Point mutations in a nanobody against FtsK

The target was the DNA translocase FtsK from Bacillota.

Target sequence: MFIFFKRRFWNSGILDETFKSFCIGANVESAVVGTSITKYEIKLATGTKVSRVVNLSDDLALALAAKDTRIEAPIPGKSLVGVDIPNA

Starting nanobody (numbered sequentially, not by an antibody scheme): EVQLVESGGGLVQPGGSLRLSCTASGMISSISIMGWYRQAPGNQRELAATIRSSGSTYYADSVKGRFTISRDKNTVYLQMNSLKPEDTAVYYCHLMTPIGPRRLRSYWGQGTQVTVSS

Structure prediction before any mutation:
């Protein structure tokens, strides 16, 4: 068991609740823990525009009490959007 | 590979009860979260309830006091009491679990229909 997964479960829940609060059809699909950032990979429901998630950057940072967030699109051909959150 | 097997949906009258169950087949971490989401026609999928491996629970306001989530290792249950027509939806089992030293992943069931109608 790795204690650092507990924080990532918590952050995943906050992300899902934030998407629900803004009526965005999106859920966390996976998280990849790096040394300085954690990348959350977000699955978009059919018909959900990527721009709606990108426009939430500041709201996501606030909800996670993070100094900054970065939205990036992962590998082309996927319905996944990346949200990079600095590790504490 | 983890698969989620759901059961317990059906047709019930308002005020009735149903119990959903879902079992994760395959190896999952002792630190994981399981739960239930639901999606009514024309709506986005929304969280109904979650339970962590520690036993800590969360409920959406729309179901508090009527739904009870419980868990026995790899099996999660949702007891739904005092059902209302607005509870009509496809209910999806959800699991988030470590799949490696640095990766978490979500898994979804195929969904089970709950219909509350007279």
């Amino acid at each position: 068991m790795f204690i650092f997964f507990k924080r990532r479960f918590w952050n995943s829940g906050i992300l899902d609740e934030t998407f629900k609060s803004f009526c965005i059809g999106a859920n966390v699909e996976s998280a990849v823990v790096g040394t300085s950032i954690t990348k959350y990979e977000i699955k978009l429901a059919t018909g959900t525009k990527v721009s709606r998630v990108v426009n939430l950057s500041d709201d996501l940072a606030l909800a996670l009490a993070a100094k900054d967030t970065r939205i990036e699109a992962p590998i082309p051909g996927k319905s996944l959007v990346g949200v990079d959150i600095p590790n504490a | 590979e983890v698969q989620l097997v759901e059961s317990g949906g059906g047709l019930v009258q308002p005020g009735g009860s149903l119990r959903l169950s879902c079992t994760a087949s395959g190896m999952i971490s002792s630190i994981s979260i399981m739960g239930w989401y639901r999606q009514a026609p024309g709506n986005q999928r929304e969280l109904a309830a979650t339970i962590r491996s520690s036993g800590s629970t969360y409920y959406a306001d729309s179901v508090k006091g009527r739904f009870t989530i419980s868990r026995d290792k790899n099996t999660v249950y949702l007891q739904m009491n005092s059902l209302k027509p607005e509870d009509t939806a496809v209910y999806y089992c959800h699991l988030m679990t470590p799949i490696g030293p640095r990766r978490l992943r979500s898994y979804w069931g195929q969904g089970t229909q709950v219909t509350v109608s007279s």

Every structure and effect reported here comes from a computed prediction of the complex, not from a measurement.

1. All told, the S32D, T97W variant was predicted to bind more weakly than the starting design. S32 in CDR1 and T97 in CDR3 had each only grazed the target's F9. A charge and a bulky indole may both be awkward beside that hydrophobic ring, but the variant had no reliable pose, and neither mutation was tested alone.

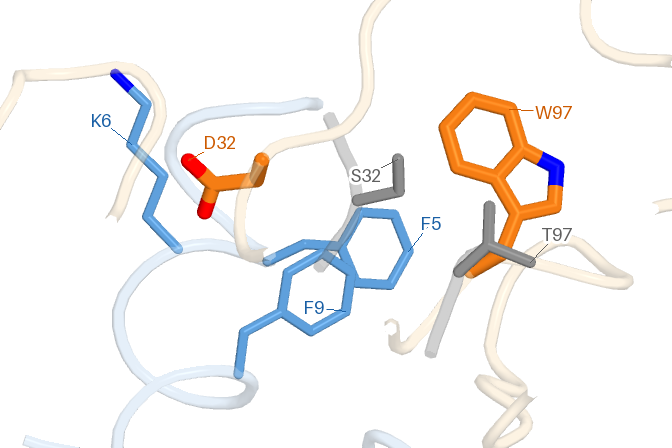
S32D and T97W near target F5, K6 and F9, with old side chains in gray, new ones in orange and target residues in blue. Throughout, dashed lines are the polar contacts of just the one model drawn; the text follows the consensus of the predictions, so the two can differ.

2. The modeled complex suggested that S30H loosened binding relative to the starting design. S30 in CDR1 had made no lasting contact with the target, and with histidine there the nanobody could not be placed with confidence. The contacts do not explain this loss.

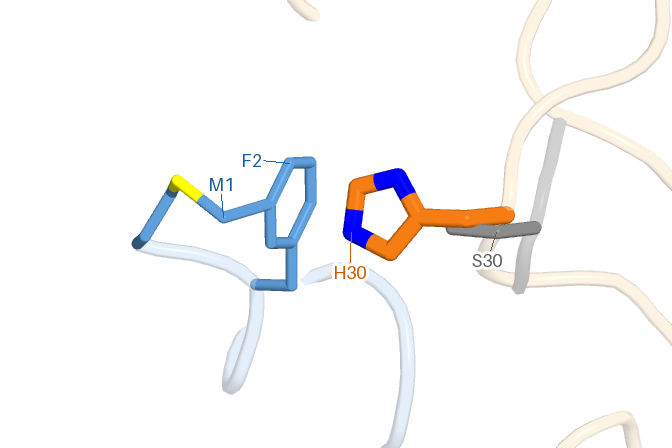
S30H, shown with target M1 and F2.

3. Given S106G, the model expected diminished binding. S106 in CDR3 had hydrogen-bonded to the backbone of target V28, and had both paired backbone to backbone with target E29 and rested against it. Glycine can still make backbone bonds, but it lacks a side chain and is much more flexible, which probably unsettled this pairing with the target's strand. No dependable pose emerged.

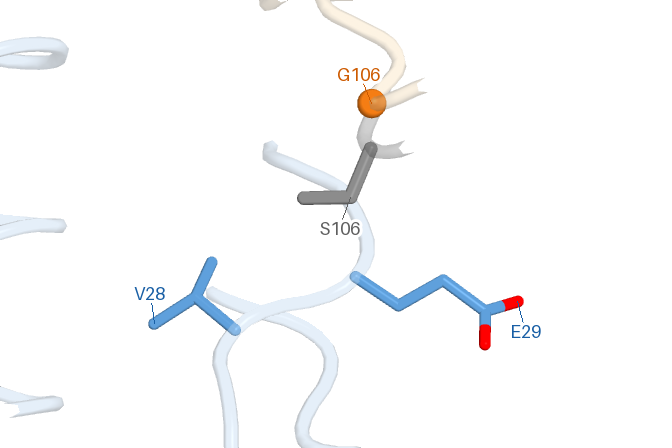
S106G beside target V28 and E29.

4. For the Y58E, R102W variant, binding was expected to be weaker than the starting design's. Y58 in CDR2 had brushed target E17, so glutamate there may have brought like charges together. R102 in CDR3 had lain against target V33 and shared a backbone hydrogen bond with it, an arrangement that tryptophan might crowd. The new pose was uncertain, and either mutation could be responsible.

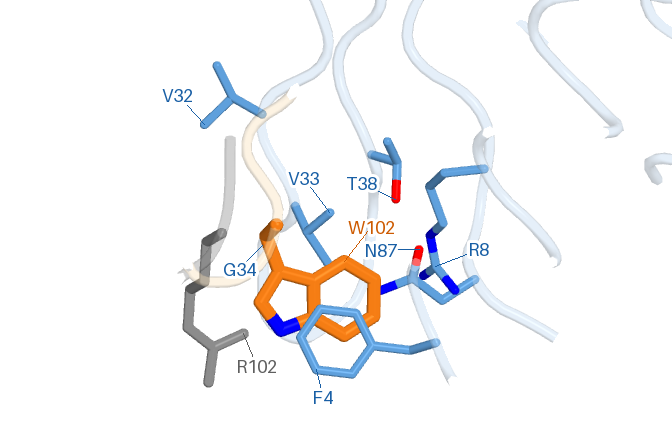
R102W laid onto the earlier design's pose, with target residues including R8, V32, V33 and G34.

5. The S30A, G100Y variant was, on balance, a weaker binder in the prediction. S30 in CDR1 had no stable partner, and G100 in CDR3 had only skimmed target F5. Glycine allows loop turns that tyrosine adopts poorly, so CDR3 may have changed shape, though there was no trustworthy pose to check this against.

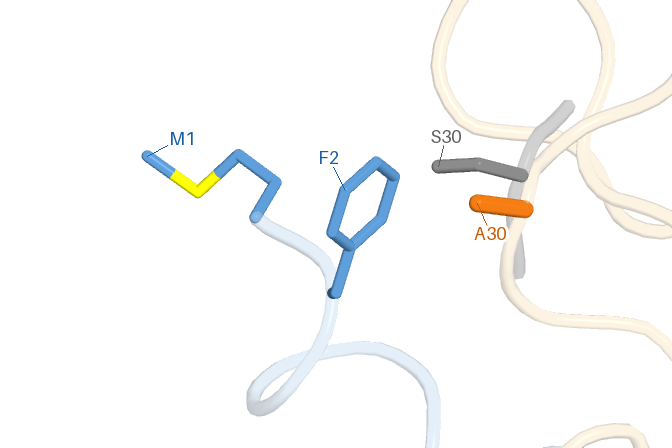
S30A, shown with target M1 and F2.

6. Modeling suggested that I31F with R102P loosened binding. I31 in CDR1 had nestled against the hydrophobic target residues M1, F2 and F5, where phenylalanine would demand more room. Proline has no backbone NH and restricts the chain's geometry, so it may have disrupted the pairing of binder position 102 with target V33. The variant found no clear placement, and the two effects cannot be separated.

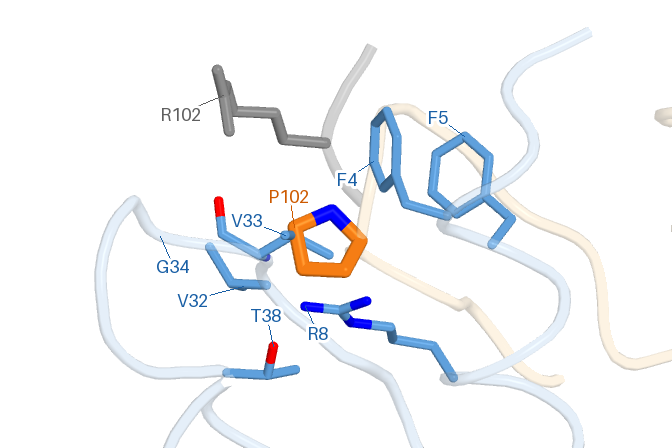
R102P laid onto the earlier design's pose, with target residues including F5, V32, V33 and G34.

7. With T97I and G100E, the model anticipated reduced binding. These CDR3 positions had made only glancing contact, T97 with target F9 and G100 with target F5, and the variant's pose was unresolved. Each position had now been changed in two losing pairs, which hints at a role in loop shape without establishing one.

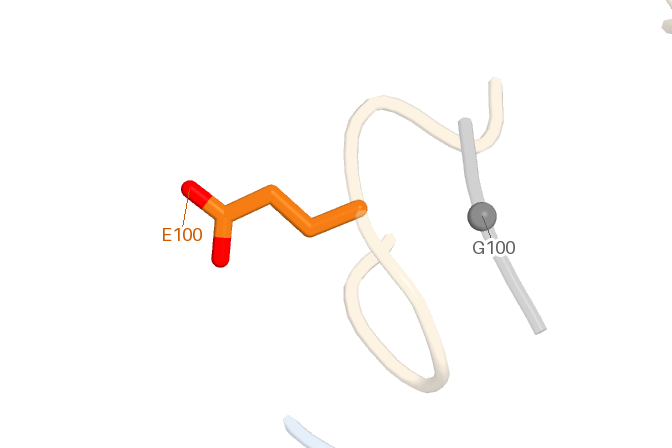
G100E, with no target residue close enough to be drawn.

8. For P98D with P101S, expected binding fell below that of the starting design, still the best design so far. In CDR3, P98 had sat against target F5, while P101 had lightly touched target F4 and F5. Removing both prolines probably relaxed the loop, and aspartate is a poor partner for a phenyl ring. No convincing pose was available to test either idea.

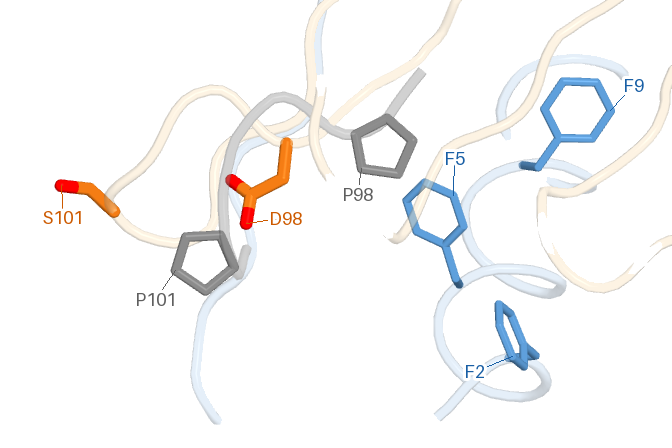
P98D and P101S near target F2, F5 and F9.

9. All told, the I31V, S54D variant was predicted to bind far more strongly, and it became the best design so far. I31 in CDR1 had contacted target M1, F2 and F5, whereas the shorter V31 kept F2 and met F9 on the target's helix. Position 54 in CDR2 had no steady contact as either serine or aspartate. Better hydrophobic seating against F9 is a tempting explanation, but neither mutation was isolated, so the credit belongs to the pair. Both were carried forward.

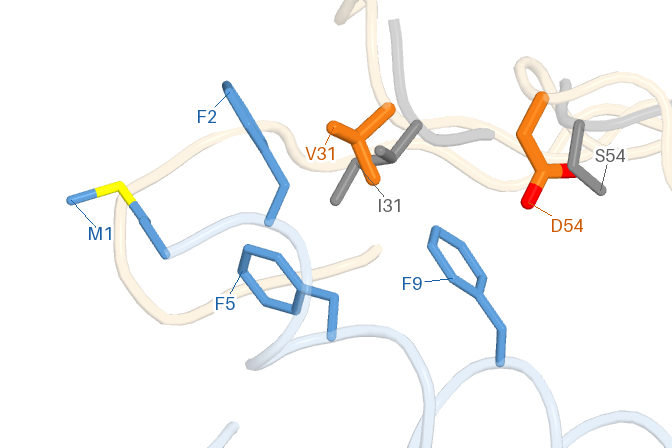
I31V and S54D, shown with target M1, F2, F5 and F9.

10. The modeled complex suggested that V31M left binding about the same as in the best design so far. V31 had packed against target F2 and F9, and methionine reached F2 and F5 instead. The position seemed to accept more than one aliphatic side chain, and its contact with F9 appeared dispensable, which argues against crediting the previous gain to that contact alone. Valine was kept.

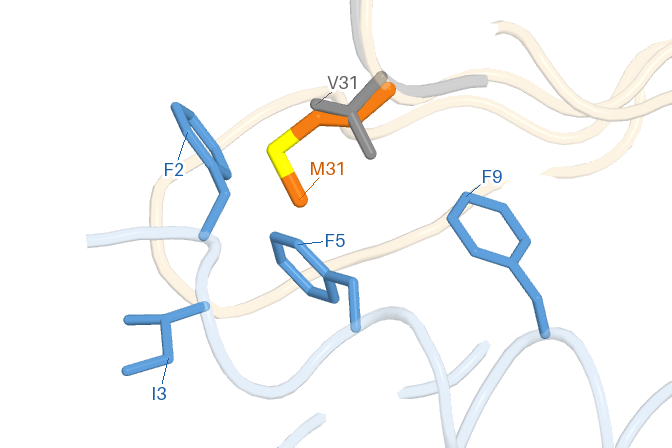
V31M among target F2, I3, F5 and F9.

11. Given S30Y and M96Y, the model expected greatly diminished binding. S30 in CDR1 had only grazed target F2, but M96 in CDR3 had fitted between F9 and S12 on the target's helix and the target's own S30 on the strand. A flexible methionine plausibly suits that gap better than a rigid tyrosine. However, the variant had no reliable pose, and S30Y may have contributed, since histidine at that position had also been unfavorable.

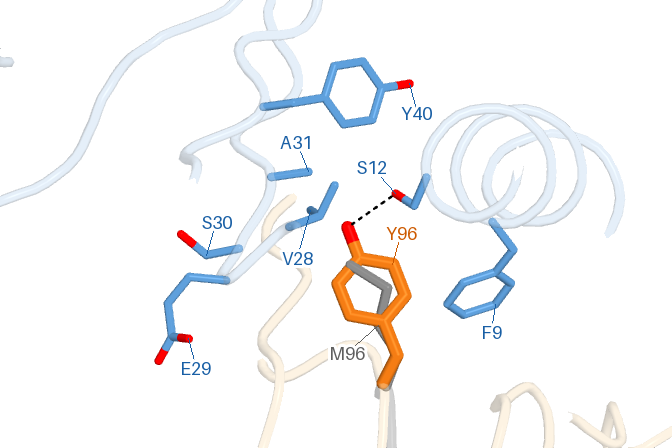
M96Y with nearby target residues, including F9, S12, V28 and S30.

12. For the I33A variant, binding was expected to be far weaker than that of the best design so far. I33 in CDR1 had pressed against target F9, and with alanine the nanobody no longer settled into a definite position. As a lone mutation, this was good evidence that the site needs more hydrophobic bulk than a methyl group, presumably to cover that ring.

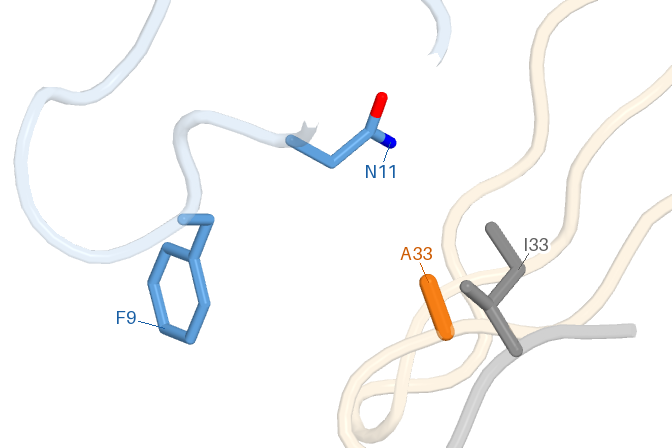
I33A beside target F9 and N11.

13. The S29V variant came out as a much weaker binder in the prediction. Neither serine nor valine at this CDR1 position made persistent contact with the target. Elsewhere, binder Q44 and Y58 gained contacts with target G25 and E17, respectively, while binder L104 lost target R8. These small shifts do not account for so large a drop, though an effect on CDR1 conformation is possible.

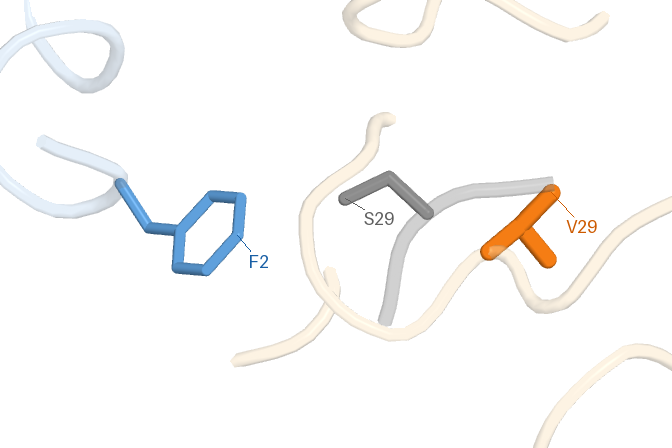
S29V, shown with target F2.

14. Modeling suggested that S56D tightened binding, making this the best design so far. S56 in CDR2 had lacked a steady partner, but D56 packed against target W10. Binder L47 also picked up target E17, and binder R52 picked up target K6. The gain may reflect CDR2 and the nearby framework sitting more closely along the helical surface. D56 showed no salt bridge, so its charge cannot be assumed to be the cause. The mutation was carried forward.

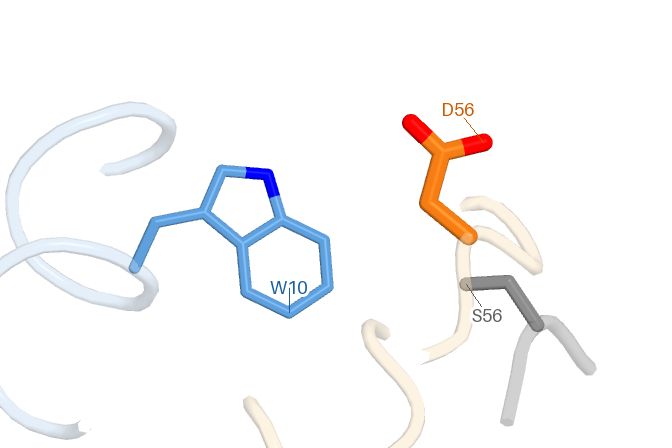
S56D beside target W10.

15. With L104G, the model anticipated sharply reduced binding. L104 in CDR3 had done two jobs, packing against target F5, F9 and A31 while its backbone hydrogen-bonded to that of A31. Glycine removed the hydrophobic side chain linking the target's helix and strand, and probably made the paired backbone floppier as well. The resulting complex could not be modeled with confidence.

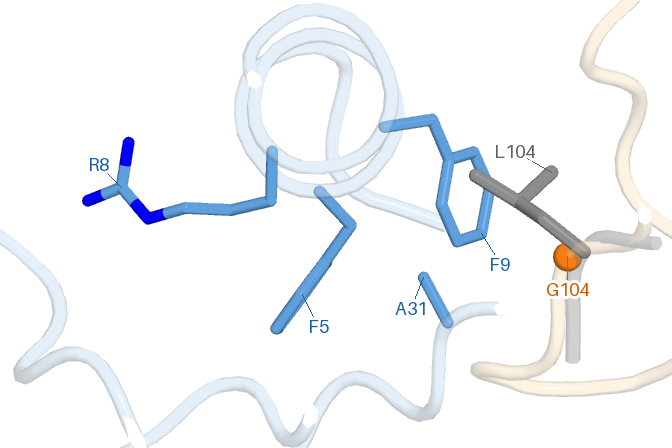
L104G among target F5, R8, F9 and A31.

16. For the Y58T variant, expected binding was on par with the best design so far. By this stage Y58 in CDR2 lay against target W10 and E17 and hydrogen-bonded to E17, whereas threonine only just reached W10. Those contacts apparently added little, perhaps because a hydrogen bond near the surface competes with water. Tyrosine was retained.

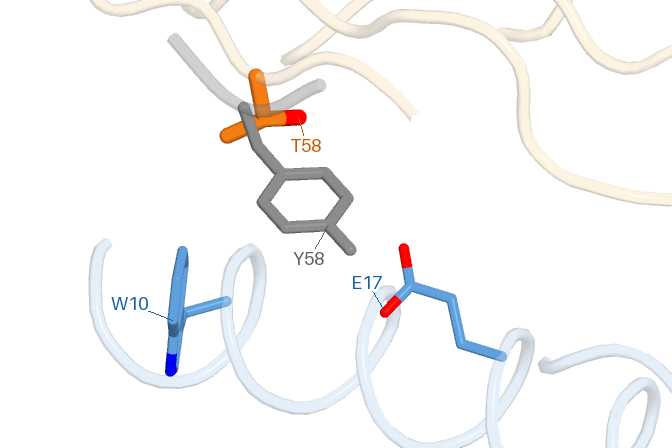
Y58T near target W10 and E17.

17. Overall, the L104F variant was predicted to bind more strongly, and it became the best design so far. F104 kept leucine's contacts with target F9 and A31, including the backbone bond to A31, and exchanged target F5 for R8 and V33. The pose shifted too: binder V31 traded packing against target F2 for W10, binder Y37 traded target D16 for N27, and binder Q44 traded target C23 for A45. Together with the glycine result, this suggests that a larger hydrophobic side chain better fills the space between helix and strand, although the repositioning may also have helped.

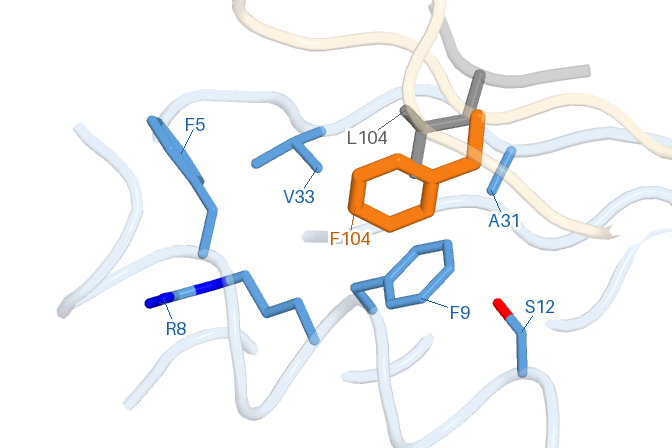
L104F among target F5, R8, F9, S12, A31 and V33.

18. The modeled complex suggested that R52Q greatly loosened binding, and it was not kept. R52 in CDR2 had rested against target W10, while glutamine contacted target K6 and F9 instead. The pose moved again: binder V31 and I33 both lost target W10, V31 turned to target F2 and F5, and binder Y37 shifted its packing from target N27 back to D16. Arginine's flat, charged end suits an indole ring, so a cation–π interaction may have helped hold the previous pose.

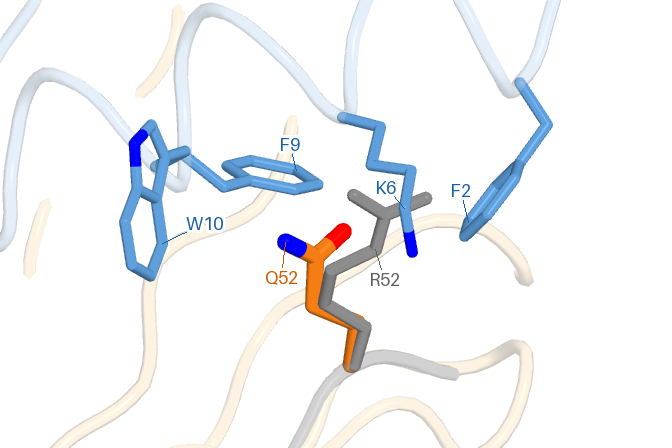
R52Q with the old binder laid onto the new pose, showing target F2, K6, F9 and W10.

The best design overall was variant 17, carrying I31V, S54D, S56D and L104F. It had a confidently modeled interface and was predicted to bind far more strongly than the starting nanobody.

Final sequence: EVQLVESGGGLVQPGGSLRLSCTASGMISSVSIMGWYRQAPGNQRELAATIRSDGDTYYADSVKGRFTISRDKNTVYLQMNSLKPEDTAVYYCHLMTPIGPRRFRSYWGQGTQVTVSS

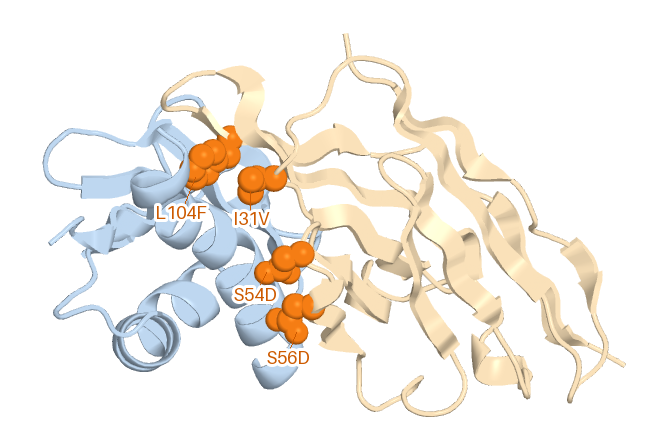
The whole final complex, with the target in pale blue, the binder in pale orange and side chains that differ from the start as orange spheres.

The predictions favor a binder that covers F9 and W10 on the target's helix while pairing CDR3 with the neighboring strand. Binder V31, I33, M96, P98 and F104 supplied the hydrophobic cover, with the clearest evidence for keeping isoleucine at 33 and a large hydrophobic residue, preferably phenylalanine, at 104. Position 31 accepted valine or methionine. In CDR2, the predictions favor arginine at 52 and aspartate at 56, each seen against target W10 at some stage, while position 58 tolerated threonine.

Along the strand, binder R102, F104 and S106 made backbone hydrogen bonds with target V33, A31 and E29, respectively. The framework added hydrogen bonds from Y37 to target D16 and from Q44 to target T46 and T48, plus a salt bridge from E46 to target K20, though none of these was tested by mutation. The predictions disfavor glycine at binder positions 104 and 106, alanine at 33 and glutamine at 52. On the weaker evidence of paired mutations, they also argue against tyrosine at 96, proline at 102 and replacing CDR3's own prolines or glycine. Finally, they favor leaving binder S29 and S30 alone, even though neither contributed much direct contact.